Nanobody design against a Fido domain-containing protein

The target, a Fido domain-containing protein from the Terrabacteria group: MNLQEKKDYVLENLHFVPEEEKNLFDFNFVCVLTRNSVGMESGKRASLEEVVSIIRGYHVRVDETLKRSVYNHYKAYNMMLKFLNENKDKKLTEEFLKDLHAELTNGILDSGGLYRNVNIQIKGSMHTPCDYVKVYDRMKKYFYDVNHTDKSPIENAAYAHLQLAKIHPFLDGNGRLARLMLDFFLIKDGFVPISIPAKRRLEYFDLLEEFKVNKNSVPFENFIDELLNKEYDRMIEMINRYKK

The starting nanobody: QVQLQESGGGLVQAGGSLRLSCAASGNIYIIDEMGWYRQAPGKERELVASIDNFSYTDYADSVKGRFTISRDNAKNTVYLQMNSLKPEDTAVYYCAAYQMQYGILQGGYFVRNLYWGQGTQVTVSS

The site was mostly helical. The binder's CDR1 lay near target E20, F27 and R56, CDR2 near R68 and Y71, and CDR3 reached from L14 across to N85. Numbering is sequential along each chain, not an antibody scheme. All structures and binding outcomes here were computed, with nothing measured in an assay. Each round made replacements in the baseline, the best binder up to that point.

Round 1 made Y29N/I30Q/Y102M. Binder Y29 had touched target E20, N23 and R56, I30 lay against F27 and I55, and Y102 against N78 and L81. The model expected binding to fall. No reliable pose emerged, and no single replacement could be blamed.

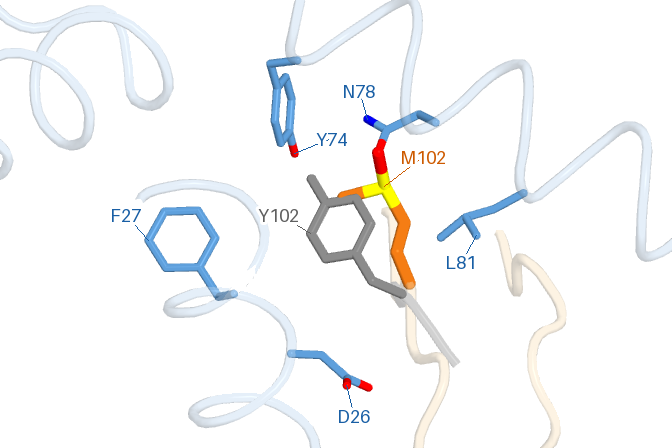
Y102M near target F27, N78 and L81, with the old side chain gray, the new one orange and target residues blue. Throughout, dashed lines are the polar contacts of just the one model drawn; only those that persist from model to model count as bonds in the text.

Round 2 tried I30T alone, at the contact with target F27 and I55. With it in place, predicted binding fell. The pose was again uncertain, but threonine, smaller and more polar, probably covered this hydrophobic patch poorly.

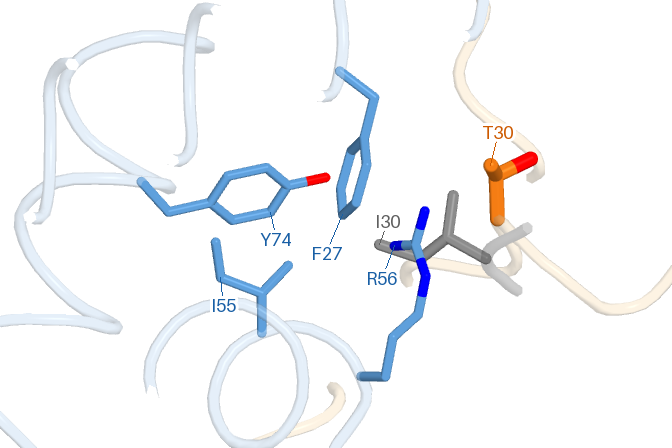
I30T beside target F27 and I55.

Round 3 replaced the same isoleucine through I30F. This was predicted to make the nanobody bind better. The ring kept target F27 and traded I55 for N23 and L24, suggesting that a broad nonpolar face suited this helix. I30F entered the baseline.

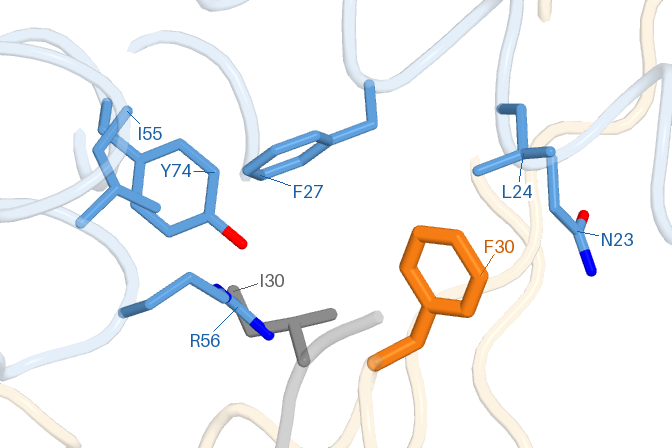
I30F among target N23, L24, F27 and I55.

Round 4 tested F54E in CDR2, where the phenylalanine rested on target I54, K67, R68 and Y71. Introducing it was expected to lower binding sharply. The model could not place the binder with confidence. Despite the positive charges nearby, the spot probably needed a ring against Y71 and the carbon stems of K67 and R68.

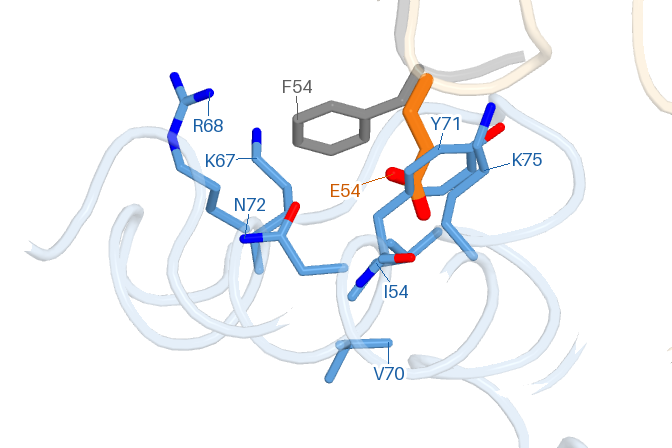
F54E, overlaid on the baseline pose, near target I54, K67, R68 and Y71.

Round 5 made Y29F. The tyrosine now lay against target F27 and R56, with a backbone hydrogen bond to the latter. With the replacement applied, modelled binding was enhanced. Phenylalanine kept the same contacts, while binder Y109 lost some of its own, so the contacts did not explain the gain. Y29F was carried forward.

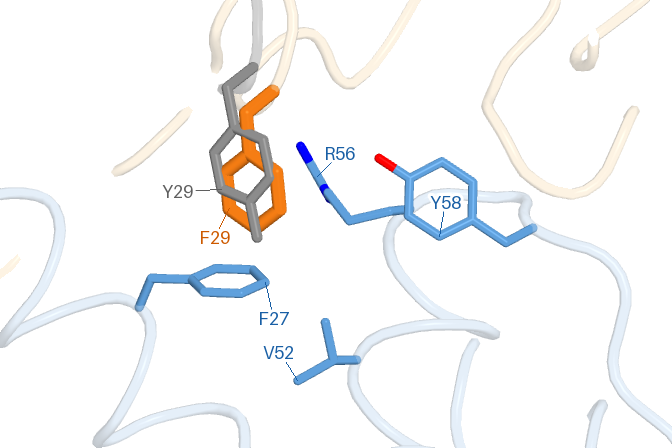
Y29F beside target F27 and R56.

Round 6 combined Y56R/M100V/F110Y. Binder Y56 had hydrogen-bonded to target R68 and N72 and leaned on Y71, M100 grazed Y74 and N78, and F110 contacted K82 and N85. Together, the replacements improved predicted binding. The new arginine kept Y71 and N72 and formed a salt bridge with target E103, although it sat near the like-charged R68. Binder V100 made a backbone hydrogen bond to target N23, and Y110 settled on N78, L81 and K82. Any of these might have helped, and all three joined the baseline.

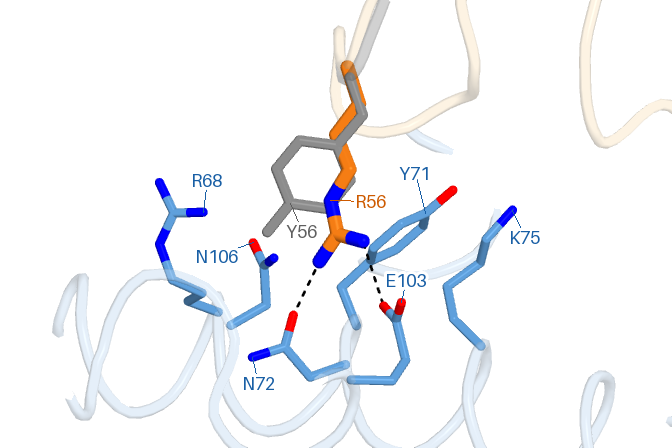
Y56R among target R68, Y71, N72 and E103.

Round 7 made F54S/R56Y/Y109F. Binder F54 occupied the patch by target Y71, binder R56 paired with E103, and Y109 touched N85. The model expected binding to fall steeply and gave no dependable pose. Tyrosine had been tolerated at position 56 before, so losing the F54 ring, as in round 4, was a plausible but unisolated cause.

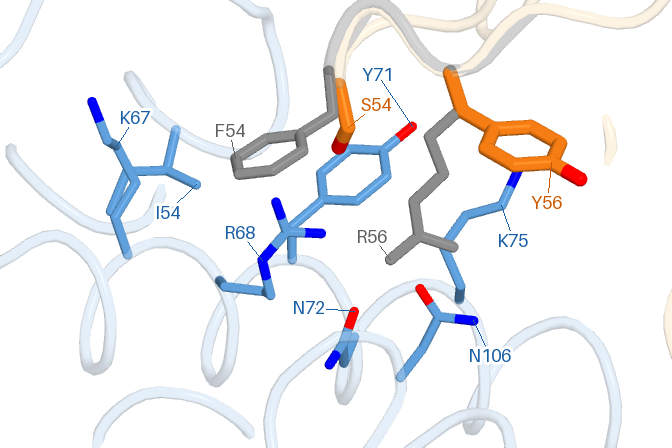
F54S/R56Y, overlaid on the baseline pose, near target K67, R68, Y71 and N72.

Round 8 tried Y98K/Y102F/Y110L. Binder Y98 had no stable partner. Y102 lay on target D26, F27, N78 and L81 and hydrogen-bonded to N23, Y74 and N78, while Y110 touched N78, L81 and K82. With these in place, predicted binding stayed about level. F102 still rested on target D26 and F27 without the hydroxyl, and L110 kept N78 and L81, so nonpolar contact perhaps sufficed. The baseline was unchanged.

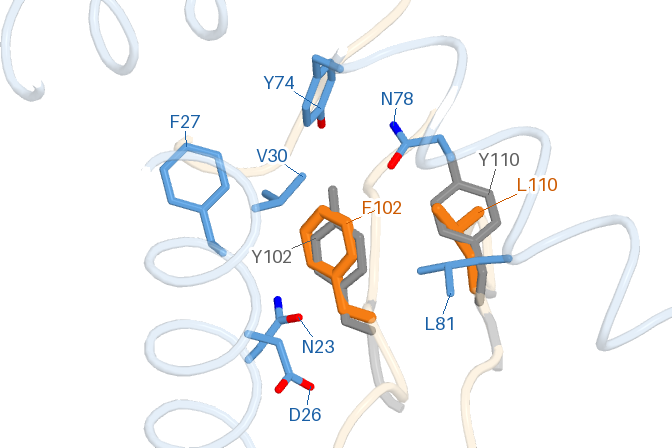
Y102F/Y110L near target D26, F27, Y74, N78 and L81.

Round 9 tested Y98K alone, replacing a tyrosine with no steady hold on the target. The nanobody was predicted to bind about as before. Lysine found no partner either, which suggested that this position lay outside the interface. It was not kept.

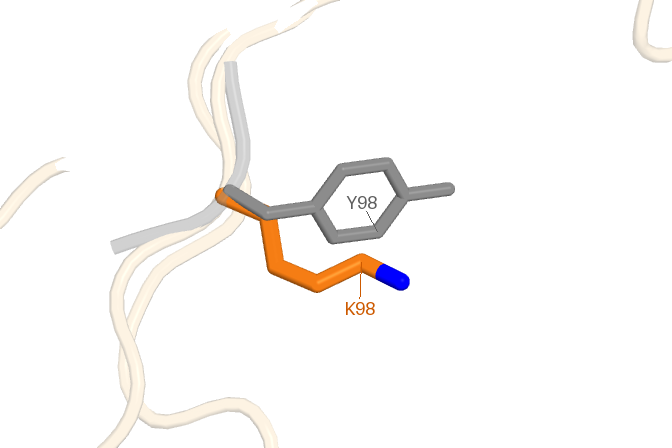
Y98K, with no target residue close enough to draw.

Round 10 made R56P in the binder, removing the arginine that touched target Y71, N72 and E103. Introducing it was expected to lower binding greatly. Proline made no lasting contact, and binder F54 lost target I54. Unlike tyrosine or arginine, proline probably lacked the reach, and it may also have distorted the backbone.

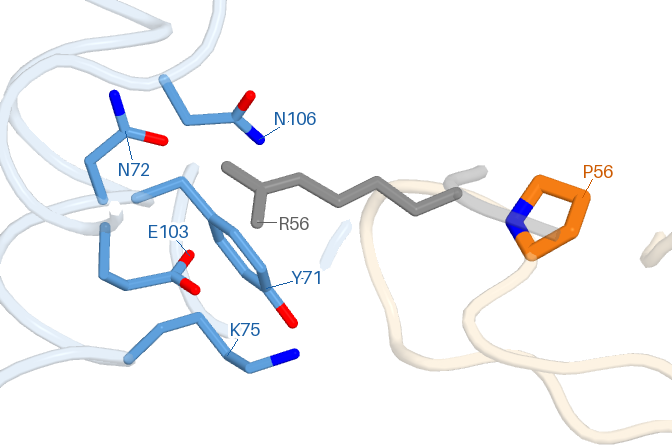
Binder R56P near target Y71, N72 and E103.

Round 11 combined N27D/F29Y/Y110F. Binder N27 had only brushed target E20, F29 lay on F27 and R56, and Y110 on N78, L81 and K82. With these applied, modelled binding was much reduced. Binder D27 had no steady partner, Y29 lost target F27, and F110 lost L81. Reversing the Y29F gain probably contributed, and the aspartate may have been repelled by target E20.

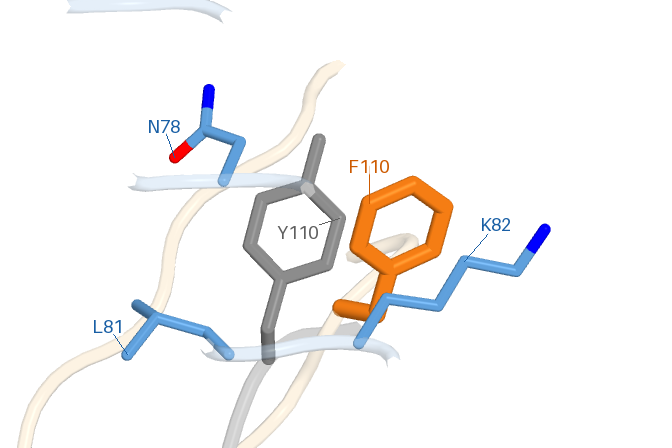
Y110F beside target N78, L81 and K82.

Round 12 made D32E/G103S/I104D. Binder D32 had formed a salt bridge with target R56 and a hydrogen bond with Y74. G103 skimmed target D26, and I104 nestled among D26, Y77, L81 and P193. The set severely impaired predicted binding, leaving no trustworthy pose. Putting an acid in a largely nonpolar pocket beside target D26 was a likely cost, though it was not tested alone.

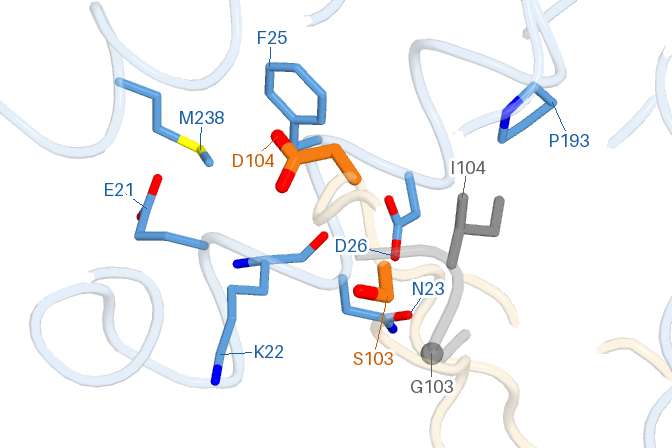
I104D/G103S, overlaid on the baseline pose, near target F25, D26 and P193.

Round 13 tried Y102N, replacing the ring that spanned target D26, F27, N78 and L81. The model expected binding to fall. Asparagine touched only target Y77 and L81, and the hydrogen bonds were gone. Since phenylalanine had been tolerated in round 8, the ring probably mattered more than the hydroxyl.

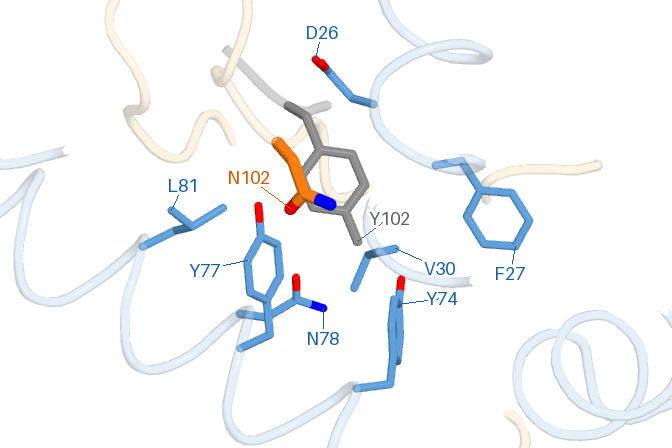
Y102N among target D26, F27, Y77, N78 and L81.

Round 14 made F29Q/F30W/G108M. Binder F29 had rested on target F27 and R56, F30 on N23, L24 and F27, and G108 had scarcely reached L81 and I187. With these in place, predicted binding fell a long way. Q29 merely grazed target R56, W30 lost N23, and M108 leaned on I187. Weakened CDR1 packing may have outweighed that added contact.

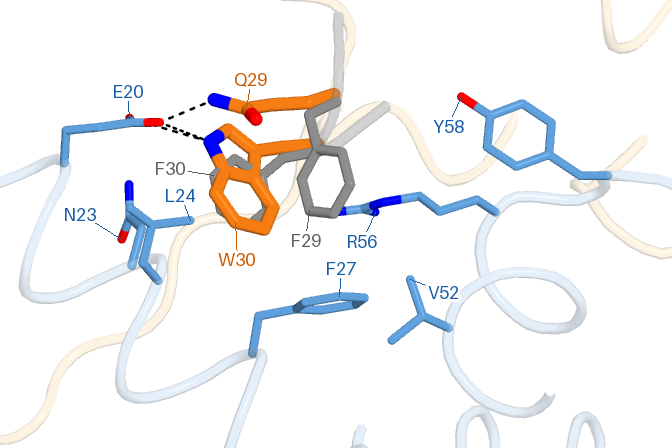
F30W/F29Q near target N23, L24, F27 and R56.

Round 15 combined F30D/L105N/Y109W. Binder F30 covered target N23, L24 and F27, L105 sat among L14, K22, F25, D26 and M235, and Y109 touched N85. The nanobody was predicted to bind worse. D30 formed a salt bridge with target R56 and a hydrogen bond with N23, N105 hydrogen-bonded to D26, and W109 hardly met N85. The new polar bonds apparently did not repay the lost hydrophobic packing, and binder D32 also lost its salt bridge.

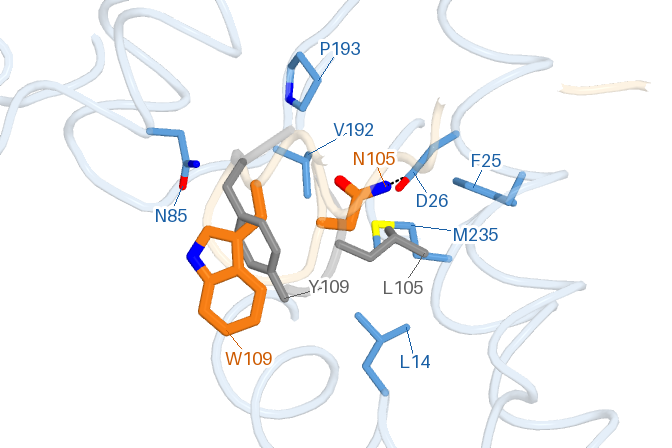
L105N/Y109W near target L14, F25, D26, N85 and M235.

Round 16 tested I31F, at a residue whose only contact was a backbone hydrogen bond to target R56. Introducing it was expected to lower binding sharply. No convincing pose resulted, and the contacts did not show why. The ring may have disturbed the shape of CDR1.

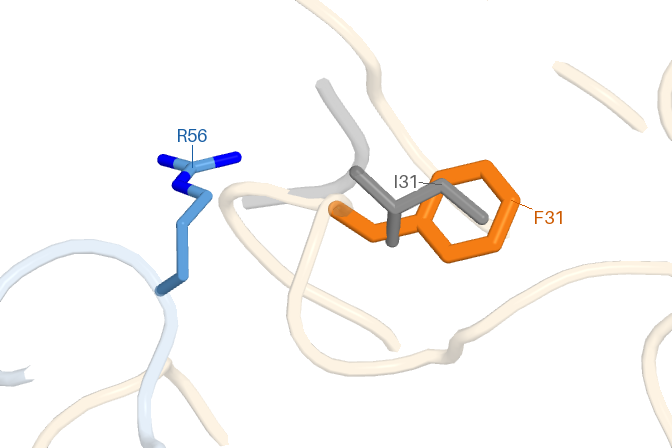
I31F, overlaid on the baseline pose, beside target R56.

The best design was the round 6 baseline, carrying Y29F/I30F/Y56R/M100V/F110Y. It was predicted to bind far better than the start, with moderate confidence in the modelled interface.

Its sequence: QVQLQESGGGLVQAGGSLRLSCAASGNIFFIDEMGWYRQAPGKERELVASIDNFSRTDYADSVKGRFTISRDNAKNTVYLQMNSLKPEDTAVYYCAAYQVQYGILQGGYYVRNLYWGQGTQVTVSS

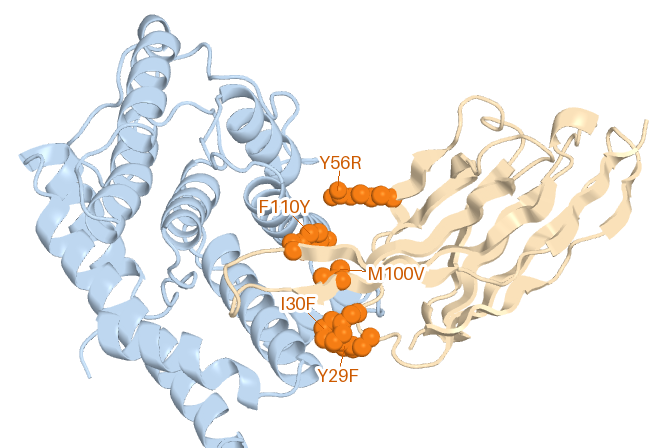
The final complex, with the target pale blue, the binder pale orange and side chains differing from the start as orange spheres.

For this target, the predictions favored aromatic packing at several binder positions: phenylalanine at 29 and 30 around target F27, phenylalanine at 54 against Y71, and tyrosine or perhaps phenylalanine at 102 over D26 and F27. Position 56 seemed to need a long side chain reaching target Y71 and N72, with arginine also meeting E103, and binder I31 was best left alone. On evidence from combined replacements only, they also favored hydrophobic residues at 104, 105 and 110, and keeping binder D32 paired with target R56. Position 98 accepted either tyrosine or lysine. The predictions went against proline at 56, a ring at 31, and small polar or acidic residues in place of the packing side chains, even where a salt bridge was on offer.